# Designing a minibinder for a GNAT family N-acetyltransferase from Bacteroidota

Target sequence: MMNFEYDIYCKDFEDLGLCELYDIMALRSEVFVVEQNCPYLDPDGKDKYCDHLMIYDVNEEKLVAYARIVPPGKSYRGYASIGRVVNSMKYRNTGLGKLLMANAIRLTKEYYPDKKIKISAQTYLSDFYQSFGFKKTGKEYLEDNIPHIAMVLD

Starting binder: RNRHFRVRVNLDPDGIIRVSVTAGDPDSLSPPDFEGRVIVDAGDGDDADAYVDAVLELLDRAFANQ

This is the structural model for those sequences.
Amino acid sequence: MMNFEYDIYCKDFEDLGLCELYDIMALRSEVFVVEQNCPYLDPDGKDKYCDHLMIYDVNEEKLVAYARIVPPGKSYRGYASIGRVVNSMKYRNTGLGKLLMANAIRLTKEYYPDKKIKISAQTYLSDFYQSFGFKKTGKEYLEDNIPHIAMVLD
Amino acid sequence: RNRHFRVRVNLDPDGIIRVSVTAGDPDSLSPPDFEGRVIVDAGDGDDADAYVDAVLELLDRAFANQ
């Protein structure tokens, strides 16, 4: 029988604890670098300007989902953005991605109410983002050798 | 401006979902600003979307009064 207990919270960079920052970087490295077999410099200088949305599994005491909310102008001129959207492998197909993304969108709209949200989505996840109302814009392109497409929400 | 919040979400084995939200300082000792619960019958327990949708509906109510 399914059960879970999650803590969901969001902090700007200055308010992150050292362990929270470590957990964020570990989860991003585990998925984007190790799992995807994609050597690149994941900390890209934007993290210091972002709000960091974290979901912790209370019983495991572990960060299990994460996204960053990027201010207008840091990724896209005139758009807020959501990036580094990631779930731990163990928690896939549990609905955690939907919980993460719904909260990321709500917070982004709260923080930047006059701005649309633009993302660079891995192409194989476009149906997932479309389910939140994101619409594709432009053509596919490679980012770090992985197919991507830009998408905009409202 | 303070953009902190904490949401605690629990699904127990009996299908009861509990959500509490503390807006502002996540280290606050004050009572939560919102508490809600709902019983969800998601069939054989393999439809995680039903549980997540129930959580999101409670969160929509929590944040509708901000």

All structures and binding effects here, however plausible, are computed predictions rather than measurements.

## R6I, V7E and L11P

Predicted affinity for the R6I/V7E/L11P variant falls sharply, and the starting binder remains the template. In the template's first strand, V7 and L11 form backbone hydrogen bonds with target I8 and F4, while R6 only grazes the target. The variant has no reliable modelled pose. Proline lacks an amide hydrogen and may disrupt strand pairing, although the charge introduced at position 7 could also contribute.

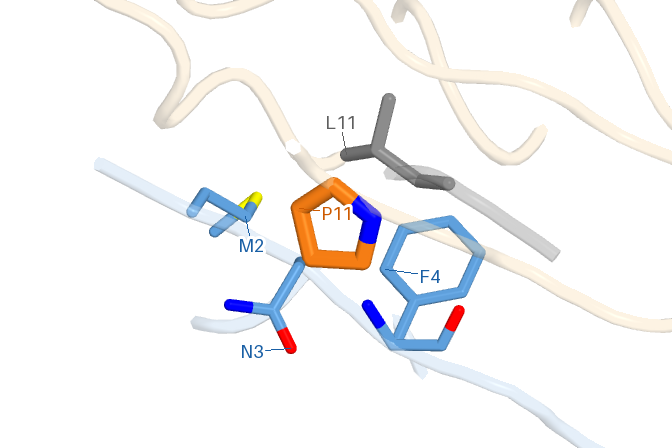
L11P near target M2, N3 and F4, with the variant laid onto the earlier pose (old side chain gray, new orange, target blue). Only one of the repeated predictions is pictured each time, with dashes for its possible hydrogen bonds; the description keeps to bonds found in a majority of the models.

## H4A and R6F

Introduce H4A and R6F, and predicted binding hardly shifts, so the template stays. Alanine gives up the hydrogen bond from binder H4 to target D15, while phenylalanine at position 6 settles against target Y9. These first-strand changes may offset each other, or both may matter little.

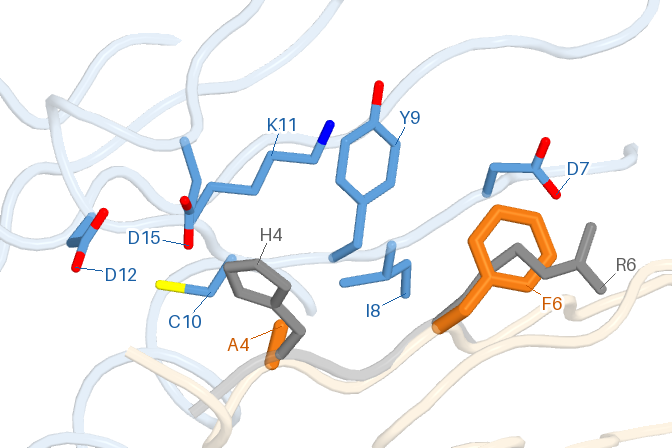
R6F and H4A with target residues D7 through D12 and D15.

## V9A, D12E and Y51F

Here V9A, D12E and Y51F keep predicted binding about steady, and the template is unchanged. The backbone partner of binder position 9 switches from target Y6 to F4, suggesting that the strand can slide. On the binder helix, F51 keeps the tyrosine's contact with target F4 and exchanges M2 for Y6. Position 12 contributes little contact as either acid.

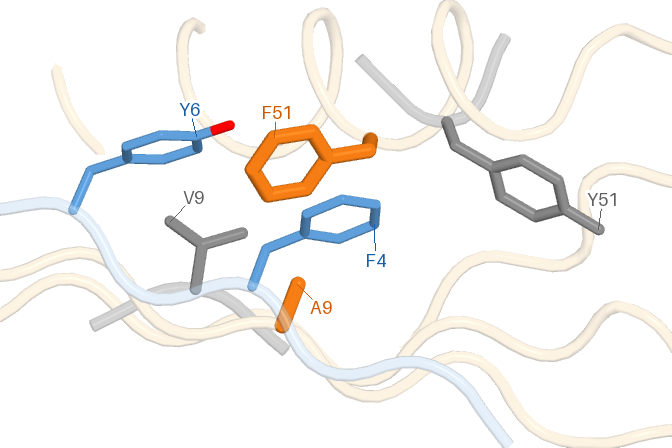
V9A and Y51F beside target F4 and Y6, with the old binder laid onto the new pose.

## R6A and R8T

The computed effect of R6A and R8T on binding is roughly neutral, and neither is kept. Binder R8 forms salt bridges with target E5 and D7, whereas threonine merely rests against E5. Position 6 remains peripheral. The salt bridges appear dispensable, perhaps because exposed charges are already well stabilized by water.

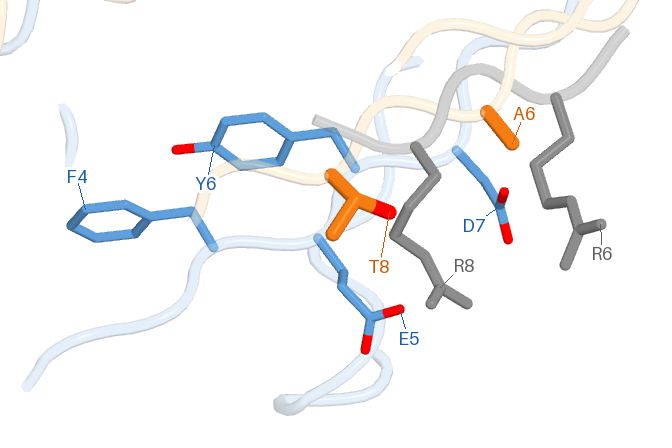
R8T and R6A near target F4, E5, Y6 and D7, with the old binder laid onto the new pose.

## Y51M, L56F and F63W

Against the template, the Y51M/L56F/F63W variant loses on predicted affinity and is set aside. All three mutations lie on the binder helix. Methionine gives up the contacts of Y51 with target M2 and F4. F56 meets target A102, N103 and R106, leaving K98 and L99, while W63 keeps R106 and adds E110. Losing the aromatic ring at 51 or adding bulk further along may unseat the helix.

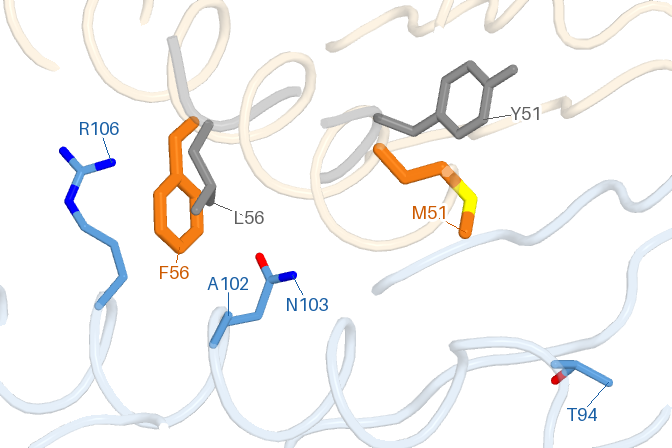
L56F and Y51M with target T94, A102, N103 and R106, with the old binder laid onto the new pose.

## R8A and L11E

The predicted affinity conferred by R8A and L11E far exceeds that of the template, and this design takes its place. Alanine abandons the salt bridges to target E5 and D7. Binder L11 paired with target F4, but E11 pairs with M2, lies against M1 and M2, and adds a side-chain hydrogen bond to the M2 backbone.

The strand has slipped by two residues, so that binder V7 now pairs with target Y6 instead of I8. Binder I17 also gains contact with target M2. Glutamate may anchor this register at the target's N terminus, although its effect cannot be separated from that of R8A.

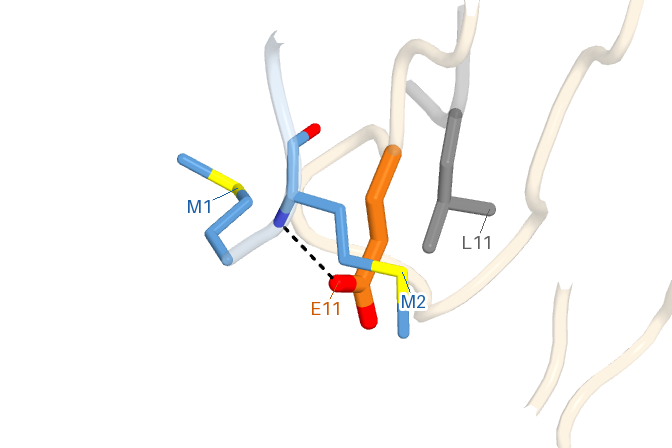
L11E beside target M1 and M2, with the old binder laid onto the new pose.

## S30D, D47A and A48P

Predicted affinity for the S30D/D47A/A48P variant stays about the same, so the R8A/L11E template remains. All three sites are in binder loops. Position 30 makes no lasting contact, and 47 and 48 only brush target M2, N93 or T94 before and after mutation, which probably explains the tolerance.

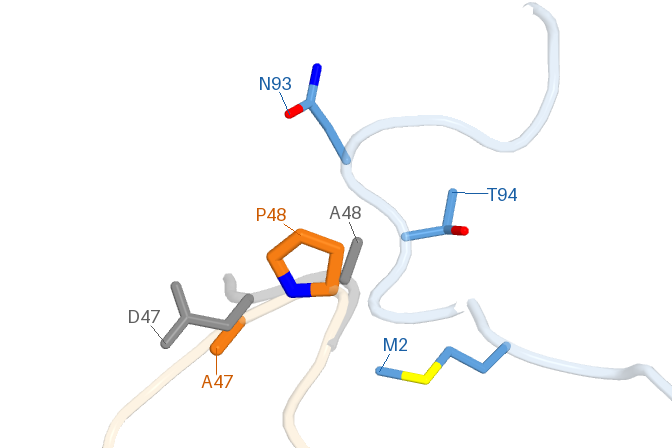
A48P and D47A near target M2, N93 and T94.

## V52S and D60Q

Introduce V52S and D60Q, and the result is a steep decline in predicted binding, so both are dropped. On the binder helix, V52 fits against target G95 and K98, a contact that the smaller, polar serine loses. Glutamine at 60 still touches target R106 but cannot form the aspartate's salt bridge. Either loss could loosen the helix.

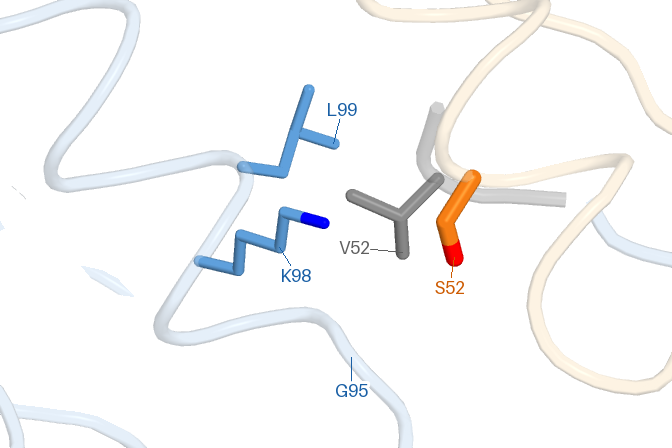
V52S with target G95, K98 and L99.

## V7I, I17R and D47S

Here V7I, I17R and D47S lower predicted binding, and the template stands. Binder I7 keeps its backbone bond to target Y6 and adds contacts with I8 and L99. R17, on the second strand, still touches target M2, while S47 loses a marginal contact with it. Elsewhere, binder N10 loses its hydrogen bond to target N3, and Y51 leaves M2. A charge beside that methionine may be unfavorable, but the cause is not isolated.

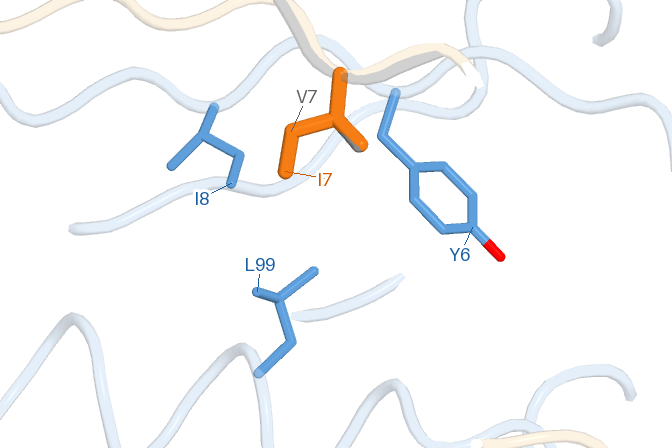
V7I with target Y6, I8 and L99.

## F5Y, E11M and L56I

The computed effect of F5Y, E11M and L56I on binding is detrimental, so none is retained. Tyrosine preserves the contacts of binder F5 with target I8. M11 still pairs with target M2 but lacks the glutamate's side-chain hydrogen bond and its contact with M1. I56 exchanges target K98 for R106. A weaker anchor at the strand's end is one plausible explanation.

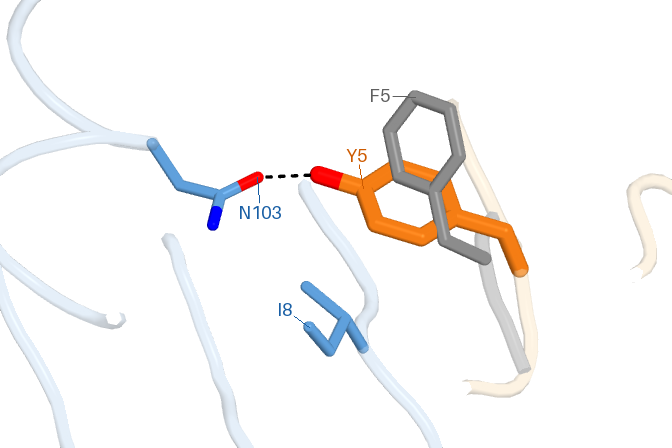
F5Y with target I8 and N103.

## F5W and A48P

Against the template, the F5W/A48P variant roughly ties on predicted affinity and is not adopted. The larger ring of binder W5 keeps target I8 and reaches L107, while P48 stays at the edge of the interface. The added hydrophobic contact brings no evident benefit in this setting.

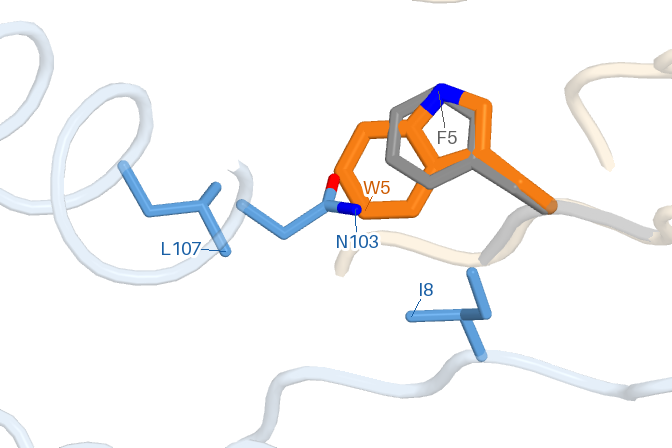
F5W with target I8, N103 and L107.

## E11R, D12M and A48D

The predicted affinity conferred by E11R, D12M and A48D trails that of the template, which is kept. Binder R11 loses the glutamate's hydrogen bonds to target M2, and its backbone bonds to N3 instead. Binder V9 and I17 also lose M2. Since positions 12 and 48 remain peripheral, the charge reversal at 11 is the likeliest cause.

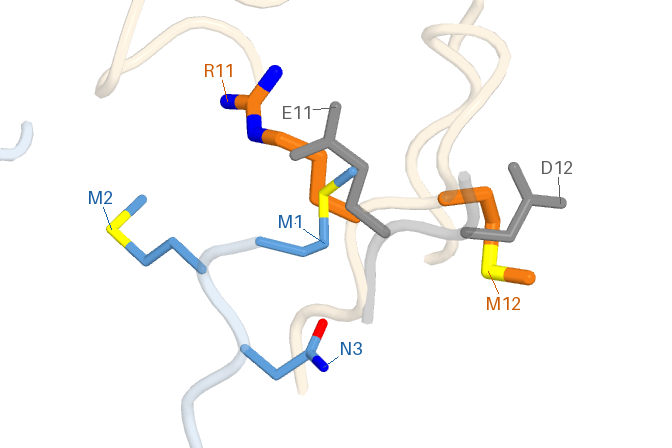
E11R and D12M near target M1, M2 and N3.

## F5W, V55A and L59F

Predicted affinity for the F5W/V55A/L59F variant goes up, and it becomes the template, carrying R8A and L11E with it. Binder W5 again reaches target L107. On the binder helix, L59 made only glancing contacts, whereas F59 nestles against target I8, L99 and N103. A55 largely withdraws from target L99.

Because F5W gave no gain alongside A48P, the helix mutations probably matter. The phenyl ring may fill hydrophobic space between the target's strand and helix, with alanine making room.

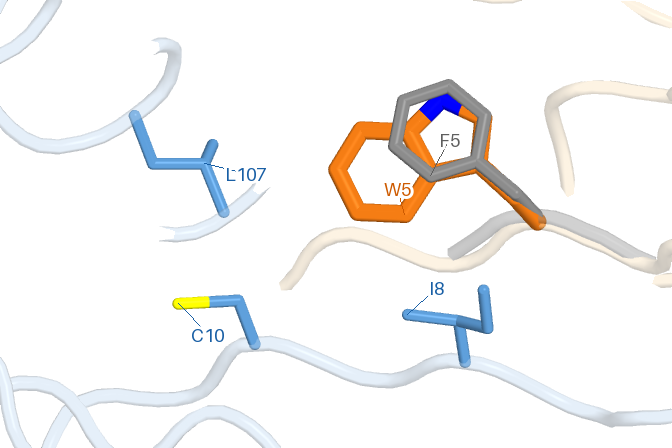
F5W with target I8, C10 and L107.

## R3E and D53E

Introduce R3E and D53E, and there is little shift in predicted binding, so the template holds. Binder position 3 keeps its backbone pairing with target C10 but trades a salt bridge to E110 for a like-charge approach. A new hydrogen bond to target Y111 may compensate. On the binder helix, E53 preserves the salt bridge to target K98.

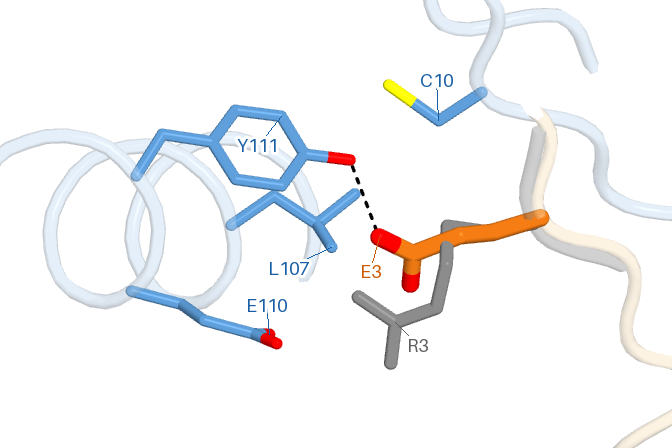
R3E with target C10, L107, E110 and Y111.

## A48P, L56I and D60T

Here A48P, L56I and D60T reduce predicted binding and are discarded. Binder I56 loses the leucine's contact with target L99 and its backbone hydrogen bond to R106. T60 replaces the salt bridge to R106 with a hydrogen bond, and P48 eases away from target T94. Since A48P was tolerated earlier, suspicion falls on isoleucine and threonine, whose β-branched side chains also suit a helix less well.

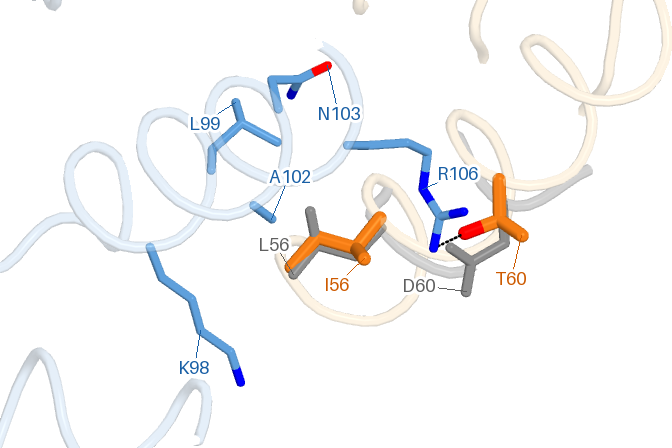
L56I and D60T with target K98, L99, A102, N103 and R106.

## Y51W and L56N

The computed effect of Y51W and L56N on binding is about neutral, leaving the template in place. Binder W51 retains target F4 and the hydrogen bond to the T94 backbone, and adds Y6 and L99. N56 gives up the leucine's nonpolar contacts but hydrogen bonds to target R106 through both backbone and side chain. Gains and losses may balance, so leucine is not essential here.

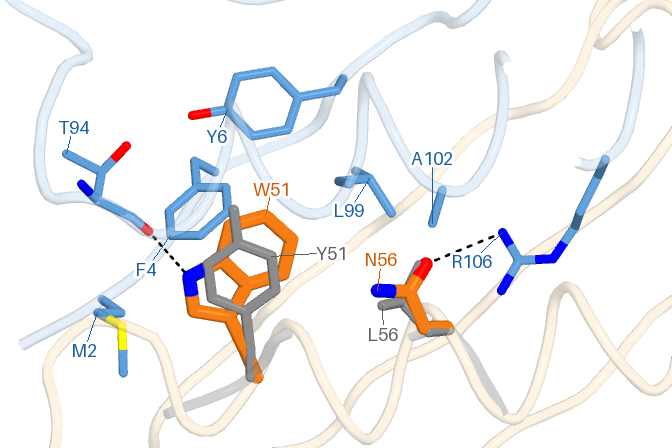
Y51W and L56N with target M2, F4, Y6, T94, L99, A102 and R106.

## E11D and V52I

Against the template, the E11D/V52I variant loses on predicted affinity and is not carried forward. Binder I52 touches target G95 and K98 just as valine does. D11 keeps the charge and the backbone pairing, but loses the side-chain hydrogen bond to target M2. Binder V9 and I17 lose M2 as well. Side-chain length thus seems to matter at 11, although crowding at 52 remains possible.

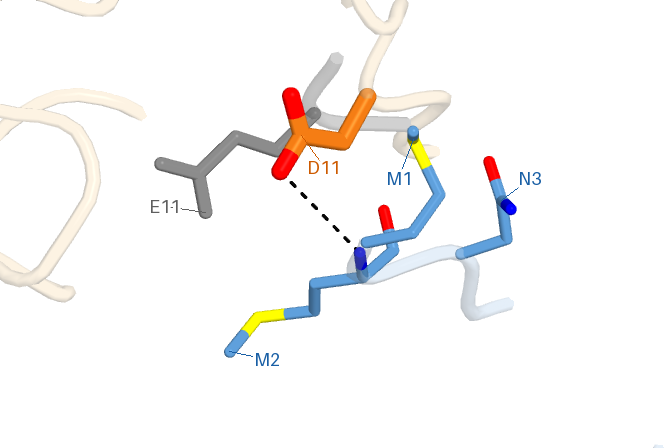
E11D with target M1, M2 and N3.

## A8Y and Y51F

The predicted affinity conferred by A8Y and Y51F falls far below that of the template, which stays. Binder Y8 touches target E5, as alanine does. F51 lacks the hydroxyl that bonds to the target T94 backbone, and it moves from F4 to M2. Y51F was tolerated in an earlier design, made from a template without that bond, so its cost may depend on the pose. The bulk of Y8 could also contribute, though its contacts show no obvious problem.

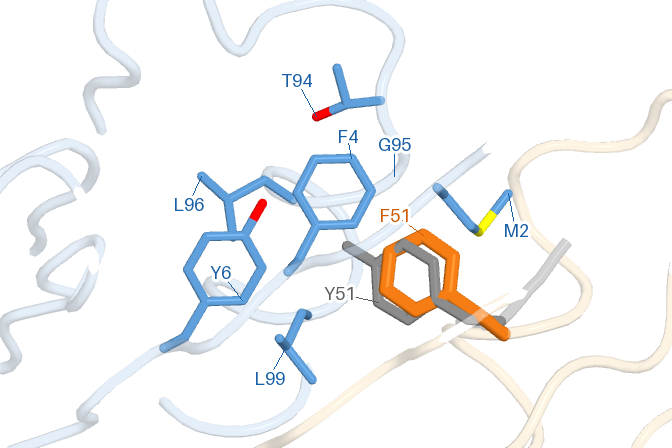
Y51F with target M2, F4, Y6, T94, G95, L96 and L99.

## The final design

The best design combines F5W, R8A, L11E, V55A and L59F. It is predicted to bind far better than the starting binder, with a confidently modelled interface.

Final binder: RNRHWRVAVNEDPDGIIRVSVTAGDPDSLSPPDFEGRVIVDAGDGDDADAYVDAALELFDRAFANQ

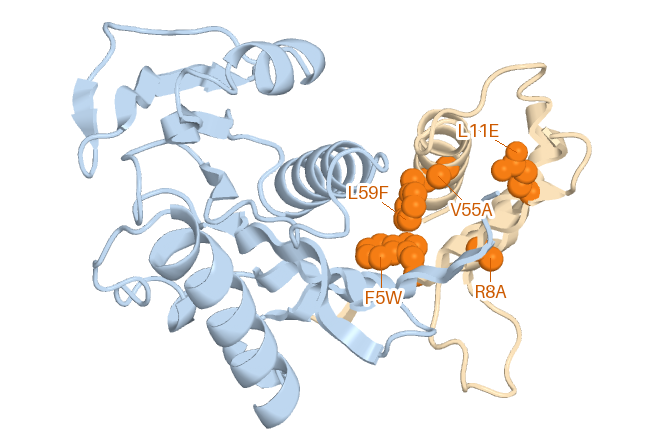
The whole complex, with the target pale blue, the binder pale orange and side chains that differ from the start as orange spheres.

## What this target wants from a binder

The predictions favor a binder strand whose backbone pairs with target M2, F4, Y6, I8 and C10. Glutamate is preferred at binder position 11, where it reaches the M2 backbone; designs with methionine, arginine, aspartate or proline there all fare worse. Alanine suffices at binder position 8, with no need for salt bridges to target E5 and D7.

They also favor aromatic binder residues at 5 and 59, covering target I8, L99 and L107, with alanine at 55. Position 51 suits a ring that can donate a hydrogen bond to target T94, either tyrosine or tryptophan. Along the rest of the binder helix, the preferred pattern is valine at 52 against target G95 and K98, leucine at 56, an acid at 53 for target K98 and aspartate at 60 for target R106.

Changes to approach cautiously include replacing binder V52 or D60, and placing tyrosine at 8, arginine at 17, or isoleucine or phenylalanine at 56. Each appears only in designs with weaker predicted binding, but always alongside other mutations, so these preferences remain inferences.